# Minibinder variants against a DUF4384 domain-containing protein

The target was a DUF4384 domain-containing protein from unclassified Elusimicrobiota.

Target sequence: MSRHGALPLLFAAALLLSGGCQGTSPKRYGEAALGFGAVLIRARLILPDGETRIGSIAMNLESANDSYRLVALPDQTSLLRIEPDKYRLGPTRNMFGMLQKNLKVRIGNRVYVVPFPRDILRKDRLNVRPTKIVAIGYIEARLLPIQRGREPRVEVRLDDSVASRRRLIEDIIQRQMDHRTPTDIRDNLISWTRSLEQLLIQVQGEQDNKASYKFGTPDVVQDE

Starting binder: MKVLITIQWYFDPLTTIEVPLEEVERNERGLVVESKYPDYTLVAELESMEDGKAKAYGQYVPDD

Predicted structure:
Amino acid sequence: MSRHGALPLLFAAALLLSGGCQGTSPKRYGEAALGFGAVLIRARLILPDGETRIGSIAMNLESANDSYRLVALPDQTSLLRIEPDKYRLGPTRNMFGMLQKNLKVRIGNRVYVVPFPRDILRKDRLNVRPTKIVAIGYIEARLLPIQRGREPRVEVRLDDSVASRRRLIEDIIQRQMDHRTPTDIRDNLISWTRSLEQLLIQVQGEQDNKASYKFGTPDVVQDE
Amino acid sequence: MKVLITIQWYFDPLTTIEVPLEEVERNERGLVVESKYPDYTLVAELESMEDGKAKAYGQYVPDD
Repeated sequence: MSRHGALPLLFAAALLLSGGCQGTSPKRYGEAALGFGAVLIRARLILPDGETRIGSIAMNLESANDSYRLVALPDQTSLLRIEPDKYRLGPTRNMFGMLQKNLKVRIGNRVYVVPFPRDILRKDRLNVRPTKIVAIGYIEARLLPIQRGREPRVEVRLDDSVASRRRLIEDIIQRQMDHRTPTDIRDNLISWTRSLEQLLIQVQGEQDNKASYKFGTPDVVQDE
Repeated sequence: MKVLITIQWYFDPLTTIEVPLEEVERNERGLVVESKYPDYTLVAELESMEDGKAKAYGQYVPDD
């Protein structure tokens, strides 16, 4: 009795050798990107004596179907192309698949393991739709002044203000215009230009909706 | 020993490369590897050490 064992094994090997994406139709990057969404994030690392540009903050994006590693840097906006889904920022998992309830903050050569902030865990899901980009914000890690007899403490928060999210979008737009970007990577970035512009308009509109008054008297906020 | 670096580069699909440990420099920027792109550096953050393999997530960062 033959189980077609050689045939299934050869197919599995071929898929592994091809990077496992053979069956998903890996077209030109620009075309494949139309079925994906993306997220933007950046880190802000604050020492007692000022902000540093050296380090990283690592966490996960988790949904029911997908899990992505998300590494935020302080010196550039990070972009991650992902399958459309509803995600939340979450802690990492260990080799047994169990949630670690913490995140890693690296400042220079030191790594701090920090409990994942409850307020970030409770945030609404990030709804990533095809061709849409979600600007998460700045993940801010602050190293508190050292107290005698105590472990160093790092506090983490999410800065998802309009100004912060606008900065993320502008950073990517500036990178699109950078002549050092390889041609095929730039073509992919250009294919997302409308999504970036739509997101920028949306984020700017949020700021406009928060502040409304007329000279000398308060205005009534329009619903539209 | 080899380091498996999953690369996050703009809107490209995630790809993984294998880099011999001796070609990886560790410094305050993390794991630094020679970039295949001129004017860029591949910088990676170590995620885990499992089964004698190191796993990391990398990004190309423009040189200044």

All structures and effects described here were predicted by a structural model and have not been checked by experiment.

## D12Q + P13L + R29Y + E47N

Compared with the starting binder, which served as the reference, this variant was predicted to be severely damaging. Binder D12 had hydrogen-bonded to target N188 and rested on target Y29, and binder E47 had lain against target R69. The binder's P13 and R29 had only grazed the target. The variant could not be placed reliably, so no single mutation could be blamed.

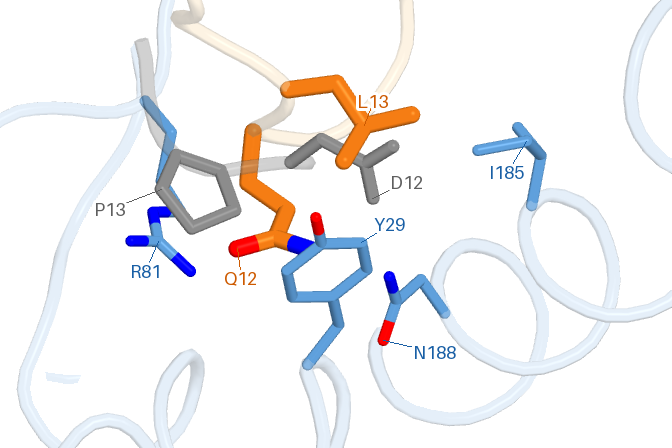
D12Q + P13L overlaid on the reference pose near target Y29, R81, I185 and N188, with old side chains in gray, new ones in orange and target residues in blue. Only one of the repeated predictions is pictured each time, with dashes for its possible hydrogen bonds; the text follows the consensus of the predictions, so the two can differ.

## Q8Y + W9V + N27T + V61L

These mutations were also predicted to be highly damaging, and left the binding pose uncertain. In the reference, binder Q8 hydrogen-bonded to the backbone of target R69 and touched target L80, while binder W9 sat against helical target I185. Binder N27 and V61 were marginal. Reshaping two neighboring contact residues may have unsettled their loop, though neither change was isolated.

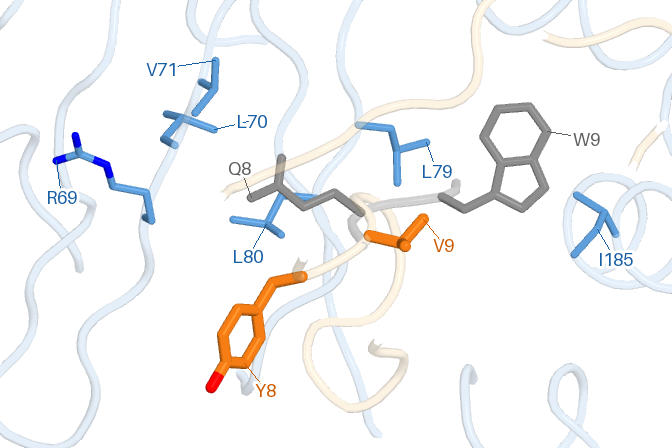
Q8Y + W9V overlaid on the reference pose near target R69, V71, L79, L80 and I185.

## E28L

E28L alone was predicted to be very damaging. This binder loop glutamate had nestled against target I54 and G108, with its backbone hydrogen-bonded to target N109. Leucine could in principle keep that bond, yet no dependable pose emerged. The loop may need a polar or acidic residue, although the old contacts did not establish why.

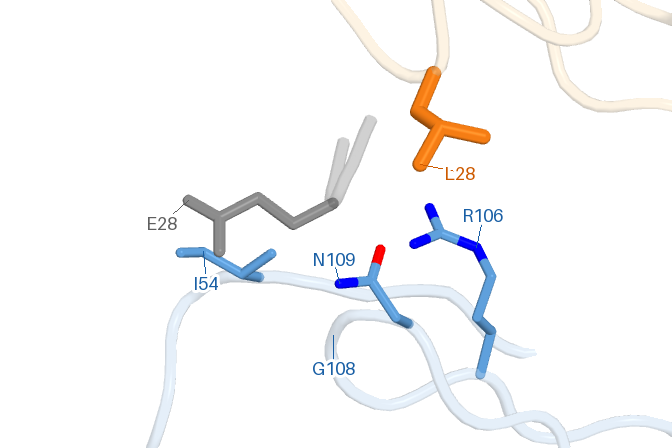
E28L overlaid on the reference pose beside target I54, R106, G108 and N109.

## F11Y + L14Q + Y60D + D64Q

This combination was predicted to be tolerated, with no clear gain, and the reference was kept. Binder F11 had packed among target L79, I133, N188, L189 and W192, whereas tyrosine only brushed target R81 and N188, perhaps because its hydroxyl suited that largely nonpolar site poorly. Binder D60 kept the backbone bond to target Q76, and both new glutamines stayed peripheral.

New contacts may have compensated: binder W9 moved from target I185 to S78 and L79, and the backbone of binder Y10 bonded to target N188. Binder E28, however, lost its hold on target G108 and N109.

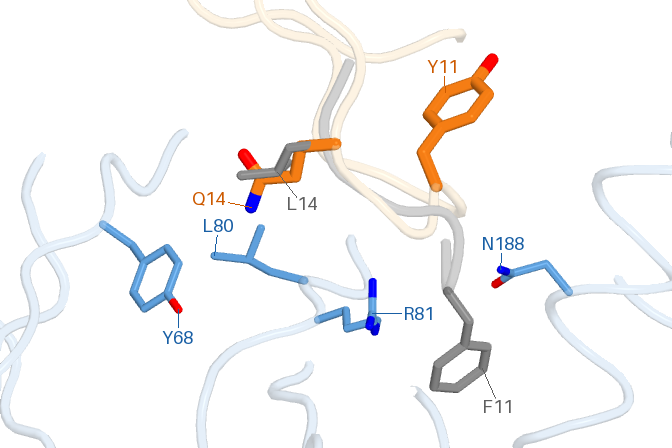
F11Y + L14Q near target Y68, L80, R81 and N188, with the old binder overlaid on the new pose.

## Y60M

The model predicted Y60M to be severely damaging and gave it no trustworthy pose. Binder Y60, in the last strand, had engaged target Q76 only through its backbone. Aspartate had been accepted here in the previous variant, so an aromatic ring was not always required, and the contacts left the result unexplained.

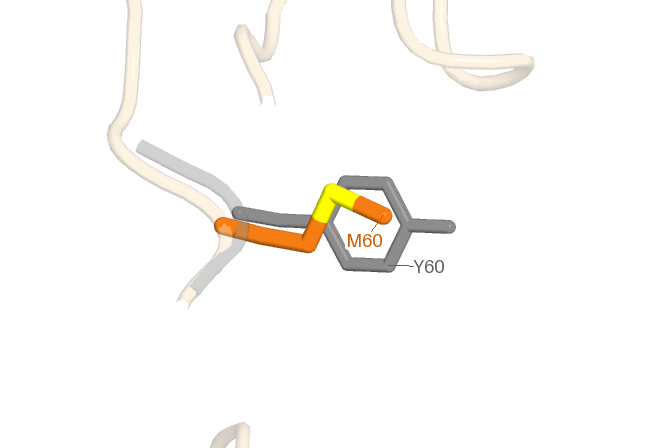
Y60M, with no target residue close enough to be drawn.

## L14F

Phenylalanine at binder position 14 was predicted to be tolerated. The loop leucine had only skimmed target Y68 and L80, while the larger ring settled against target L80 and R81. The extra packing brought no clear benefit, suggesting that this position contributed little, and the mutation was not carried forward.

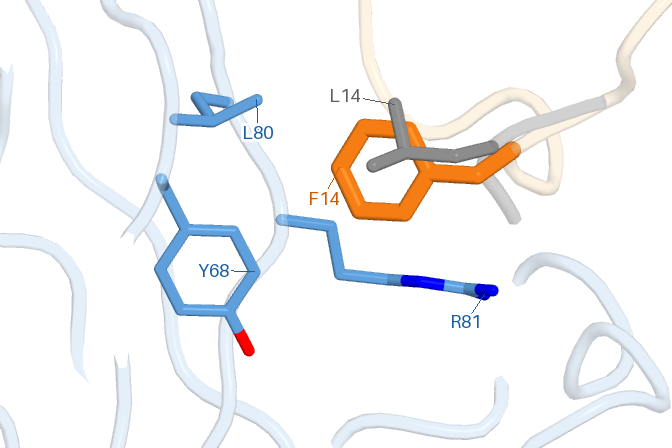
L14F beside target Y68, L80 and R81.

## Y10F + L14P + R29Y + E50D

Together, these mutations were predicted to be strongly damaging. Binder F10 still packed on target R175, I185 and L189 but lacked the hydroxyl that had bonded to R175. Binder P14 and D50 drew away from the target, the latter giving up target M95, and binder E45 stopped packing on target R106.

There were gains too, as binder Y29 lay against target I54 and made a backbone bond to target R106. The lost hydroxyl or a proline-constrained loop could have outweighed them, but the effects could not be separated.

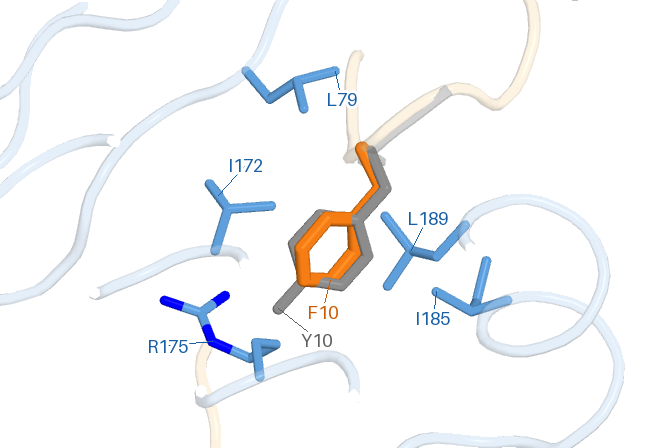
Y10F among target L79, I172, R175, I185 and L189.

## E50V

E50V was predicted to be tolerated and did not displace the reference. Valine touched target M95 from the binder's fourth strand, as glutamate had. That contact presumably relied on the hydrocarbon part of the side chain, with little need for the charge.

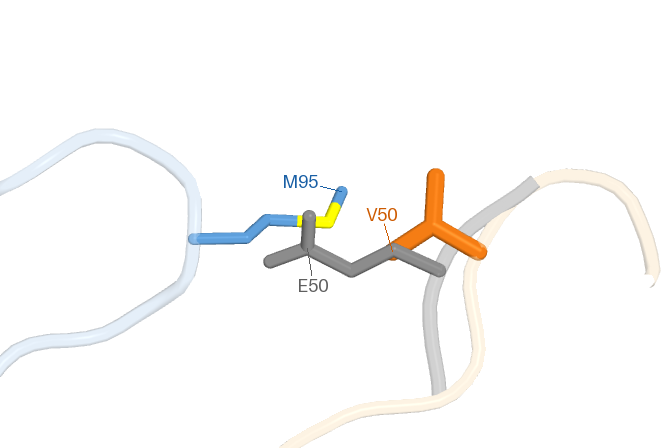
E50V next to target M95.

## Y10N + F11G + Y37F + Y57M

The prediction for this variant was heavily damaging. Binder N10 lost the tyrosine's bond to target R175 and its packing on target I185 and L189. Binder G11 formed backbone hydrogen bonds with target L79 and W192 but had no side chain to fill the space between them.

Binder F37 added target I185 to its contact with P182, binder M57 moved from target R69 to V71, and binder Q59 lost its bond to target Q76. Stripping adjacent aromatic rings from the nonpolar patch was a plausible main cause, though it was not tested alone.

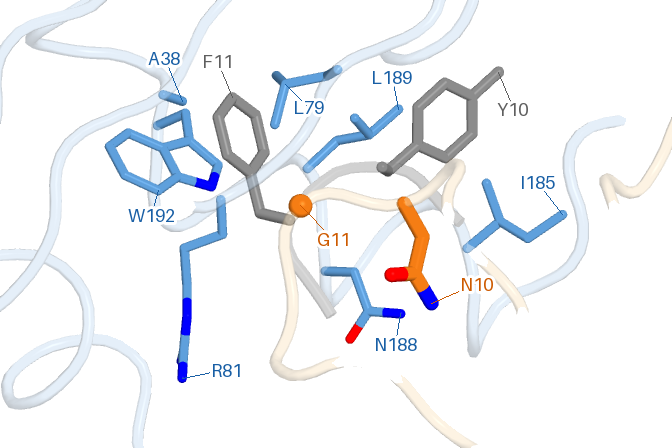
Y10N + F11G near target L79, R81, I185, N188, L189 and W192.

## E45D

Shortening binder E45 to aspartate was predicted to be damaging. From the fourth strand, glutamate had hydrogen-bonded to target S56, formed a salt bridge with target R106 and packed on V71 and R106. Aspartate kept the polar interactions but lost the packing, and a new contact between binder R29 and target I54 did not make up for it. Charge alone therefore seemed insufficient, and glutamate's extra methylene probably gave a better fit to the target's strands.

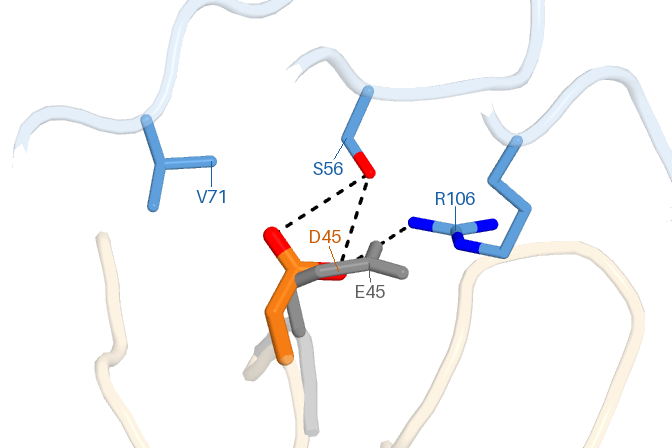
E45D beside target S56, V71 and R106.

## F11L + P13L + Q59N + D63E

This set was predicted to be very damaging, and the binder shifted on the target. Binder L11 lay against target L80 and R81, away from the phenylalanine's site by L189 and W192. Binder Q59 had hydrogen-bonded to target Q76, S78 and the V71 backbone, but the shorter asparagine retained only the packing on target L73, probably for lack of reach.

Binder E63 lost the backbone bond to target R180, and binder L13 remained marginal. Binder Q8 picked up target V71, but the combined losses apparently mattered more.

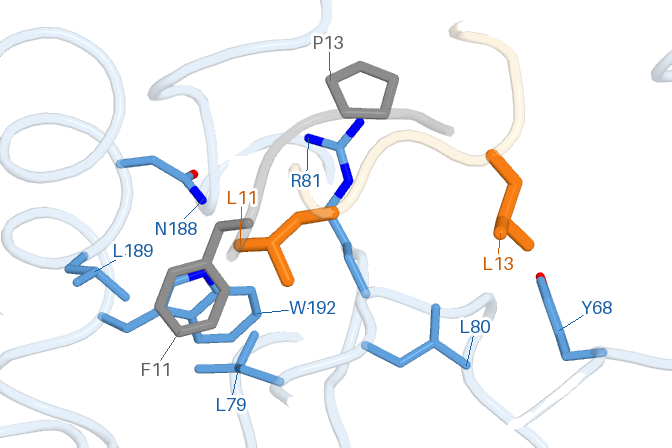
F11L + P13L near target L79, L80, R81, N188, L189 and W192.

## Q8V + Y10I + F11I + E45F

These hydrophobic replacements were predicted to be severely damaging. The pose moved, and binder V8 met target Y29, having lost the bond to the target R69 backbone. Binder I10 kept target I185 and L189 but not R175, while binder I11 touched target L79, R81 and W192 but no longer I133, N188 or L189. Binder F45 merely leaned on target S56, without the hydrogen bond or the salt bridge to target R106.

The loss of polar anchors and aromatic bulk may both have contributed, despite a new salt bridge between binder R29 and target D75.

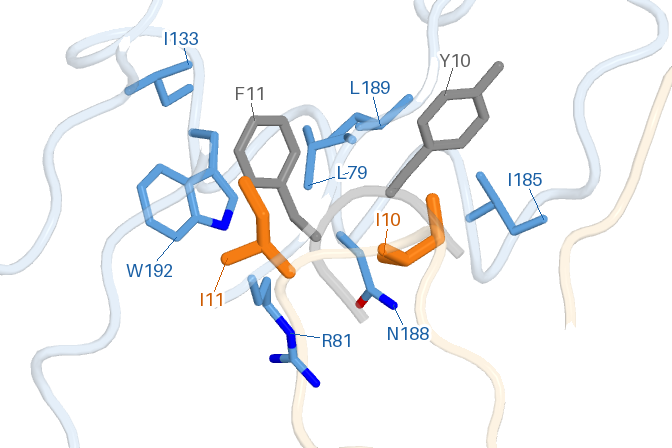
F11I + Y10I near target L79, I133, I185, L189 and W192, with the old binder overlaid on the new pose.

## E45K

Reversing the charge at binder position 45 was predicted to be highly damaging, and no reliable complex was obtained. Lysine would put a positive charge where glutamate had paired with target R106, so repulsion was a likely explanation.

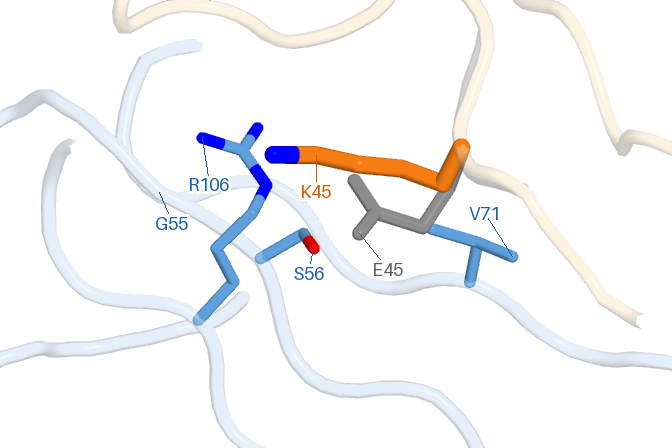
E45K overlaid on the reference pose near target G55, S56, V71 and R106.

## E47A

E47A was predicted to be tolerated, although the pose shifted, and the reference stayed unchanged. The glutamate, in the binder's fourth strand, had rested on target R69 without a salt bridge, and alanine only grazed target R69 and K104. Unlike nearby binder E45, this acid appeared dispensable.

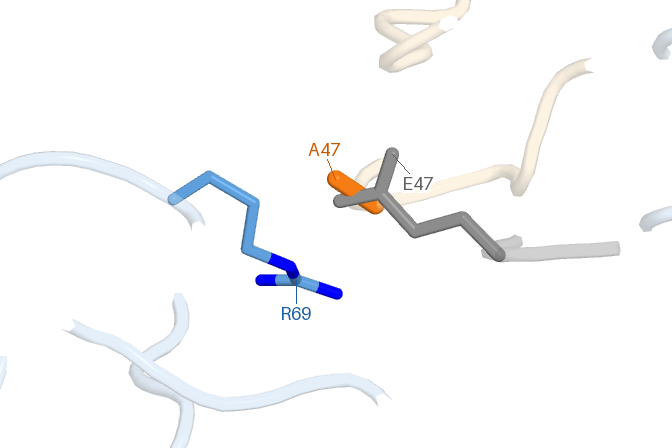
E47A next to target R69.

## F11M + P13R + Q59V + Y60Q

Severe damage was predicted for this variant, whose placement remained uncertain. It removed the ring that binder F11 had set near target W192 and the amide with which binder Q59 had bonded to target V71, Q76 and S78. It also introduced an arginine near target R81 and altered binder position 60, already sensitive to methionine. Any of these could have contributed.

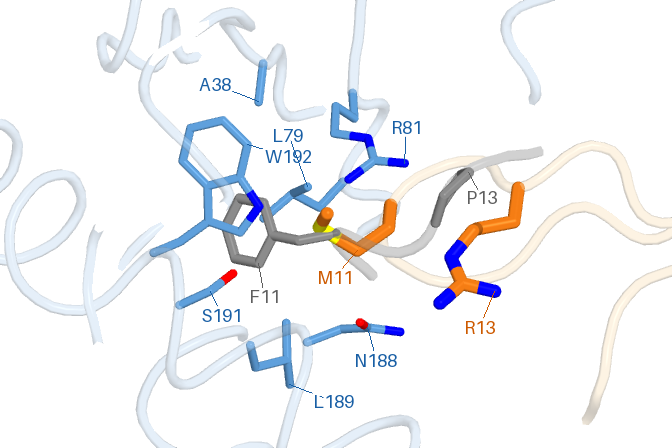
F11M + P13R near target L79, R81, N188, L189 and W192.

## D12H + D39G + M49T + P62M

This variant was predicted to be advantageous and became the reference. Binder H12 packed on target N188, replacing the aspartate's hydrogen bond there and its contact with target Y29. In the last strand, binder M62 kept the proline's contact with target R175 and also reached R180. Binder G39 no longer touched target R180, and position 49 stayed clear of the target.

The backbone of binder F11 gained a bond to target N188, and binder Y40 bonded to the target R180 backbone, while binder D63 lost its bond to that residue. A better fit along this helical region may explain the gain, but no mutation could be credited individually.

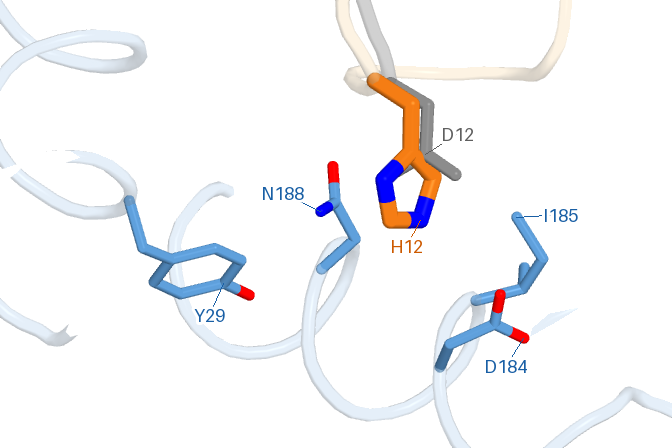
D12H near target Y29, D184, I185 and N188.

## W9L

Against the new reference, W9L was predicted to be advantageous, and it was carried forward. Leucine preserved the tryptophan's packing on target I185. Binder Y37 now reached I185 as well, binder H12 bonded to the target D184 backbone, and binder Q8 switched its hydrogen bond from the backbone of target R69 to that of L79.

Binder Y40 lost its bond to target R180, and binder E45 its packing on target R106. The smaller side chain may have let its neighbors settle closer to the helix while still covering I185.

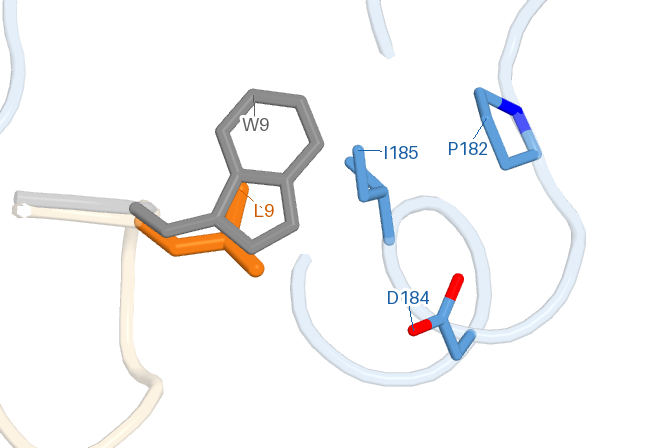
W9L beside target P182, D184 and I185.

## E45R

Arginine at binder position 45 was predicted to be strongly damaging, so the W9L variant remained the reference. Glutamate there had formed salt bridges with target K104 and R106 and packed on target V71 and K104. Arginine kept only the hydrogen bond to target S56 and brought its positive charge close to R106. Binder Q59 also lost its bond to target Q76. As with lysine, electrostatic mismatch was the likely cause.

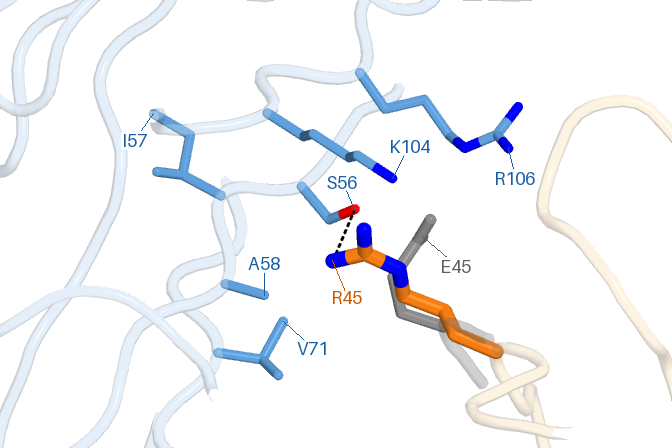
E45R near target S56, V71, K104 and R106.

## W9L + D12H + D39G + M49T + P62M

The best design overall carried these mutations. It was predicted to improve on the starting binder, and its interface was modeled with confidence.

Final binder: MKVLITIQLYFHPLTTIEVPLEEVERNERGLVVESKYPGYTLVAELESTEDGKAKAYGQYVMDD

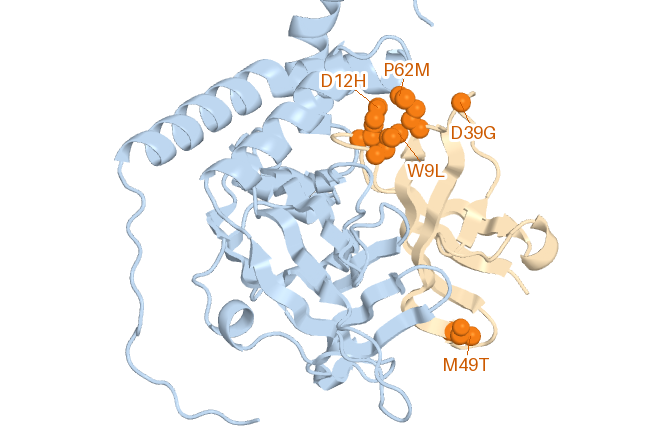
The final complex, with the target in pale blue, the binder in pale orange and the mutated side chains as orange spheres.

## What the predictions favored

The clearest preference was for glutamate at binder position 45, long enough to pack on target V71 and charged to pair with target K104 and R106. A shorter acid was damaging, and basic residues were much more so.

At the target's helical patch, the predictions favored leucine over tryptophan at binder position 9, against target I185. They also supported aromatic rings at binder positions 10 and 11, near target I172, L189 and W192, although that evidence came only from combined mutations. The same caution applied to binder Q59, whose amide reached target V71, Q76 and S78, and to binder H12 and M62, which arrived together with G39 and T49.

Binder E28 and Y60 were best left alone, since leucine and methionine, respectively, were very damaging there. Binder positions 14, 47 and 50 offered more freedom, but the substitutions accepted there brought no predicted gain.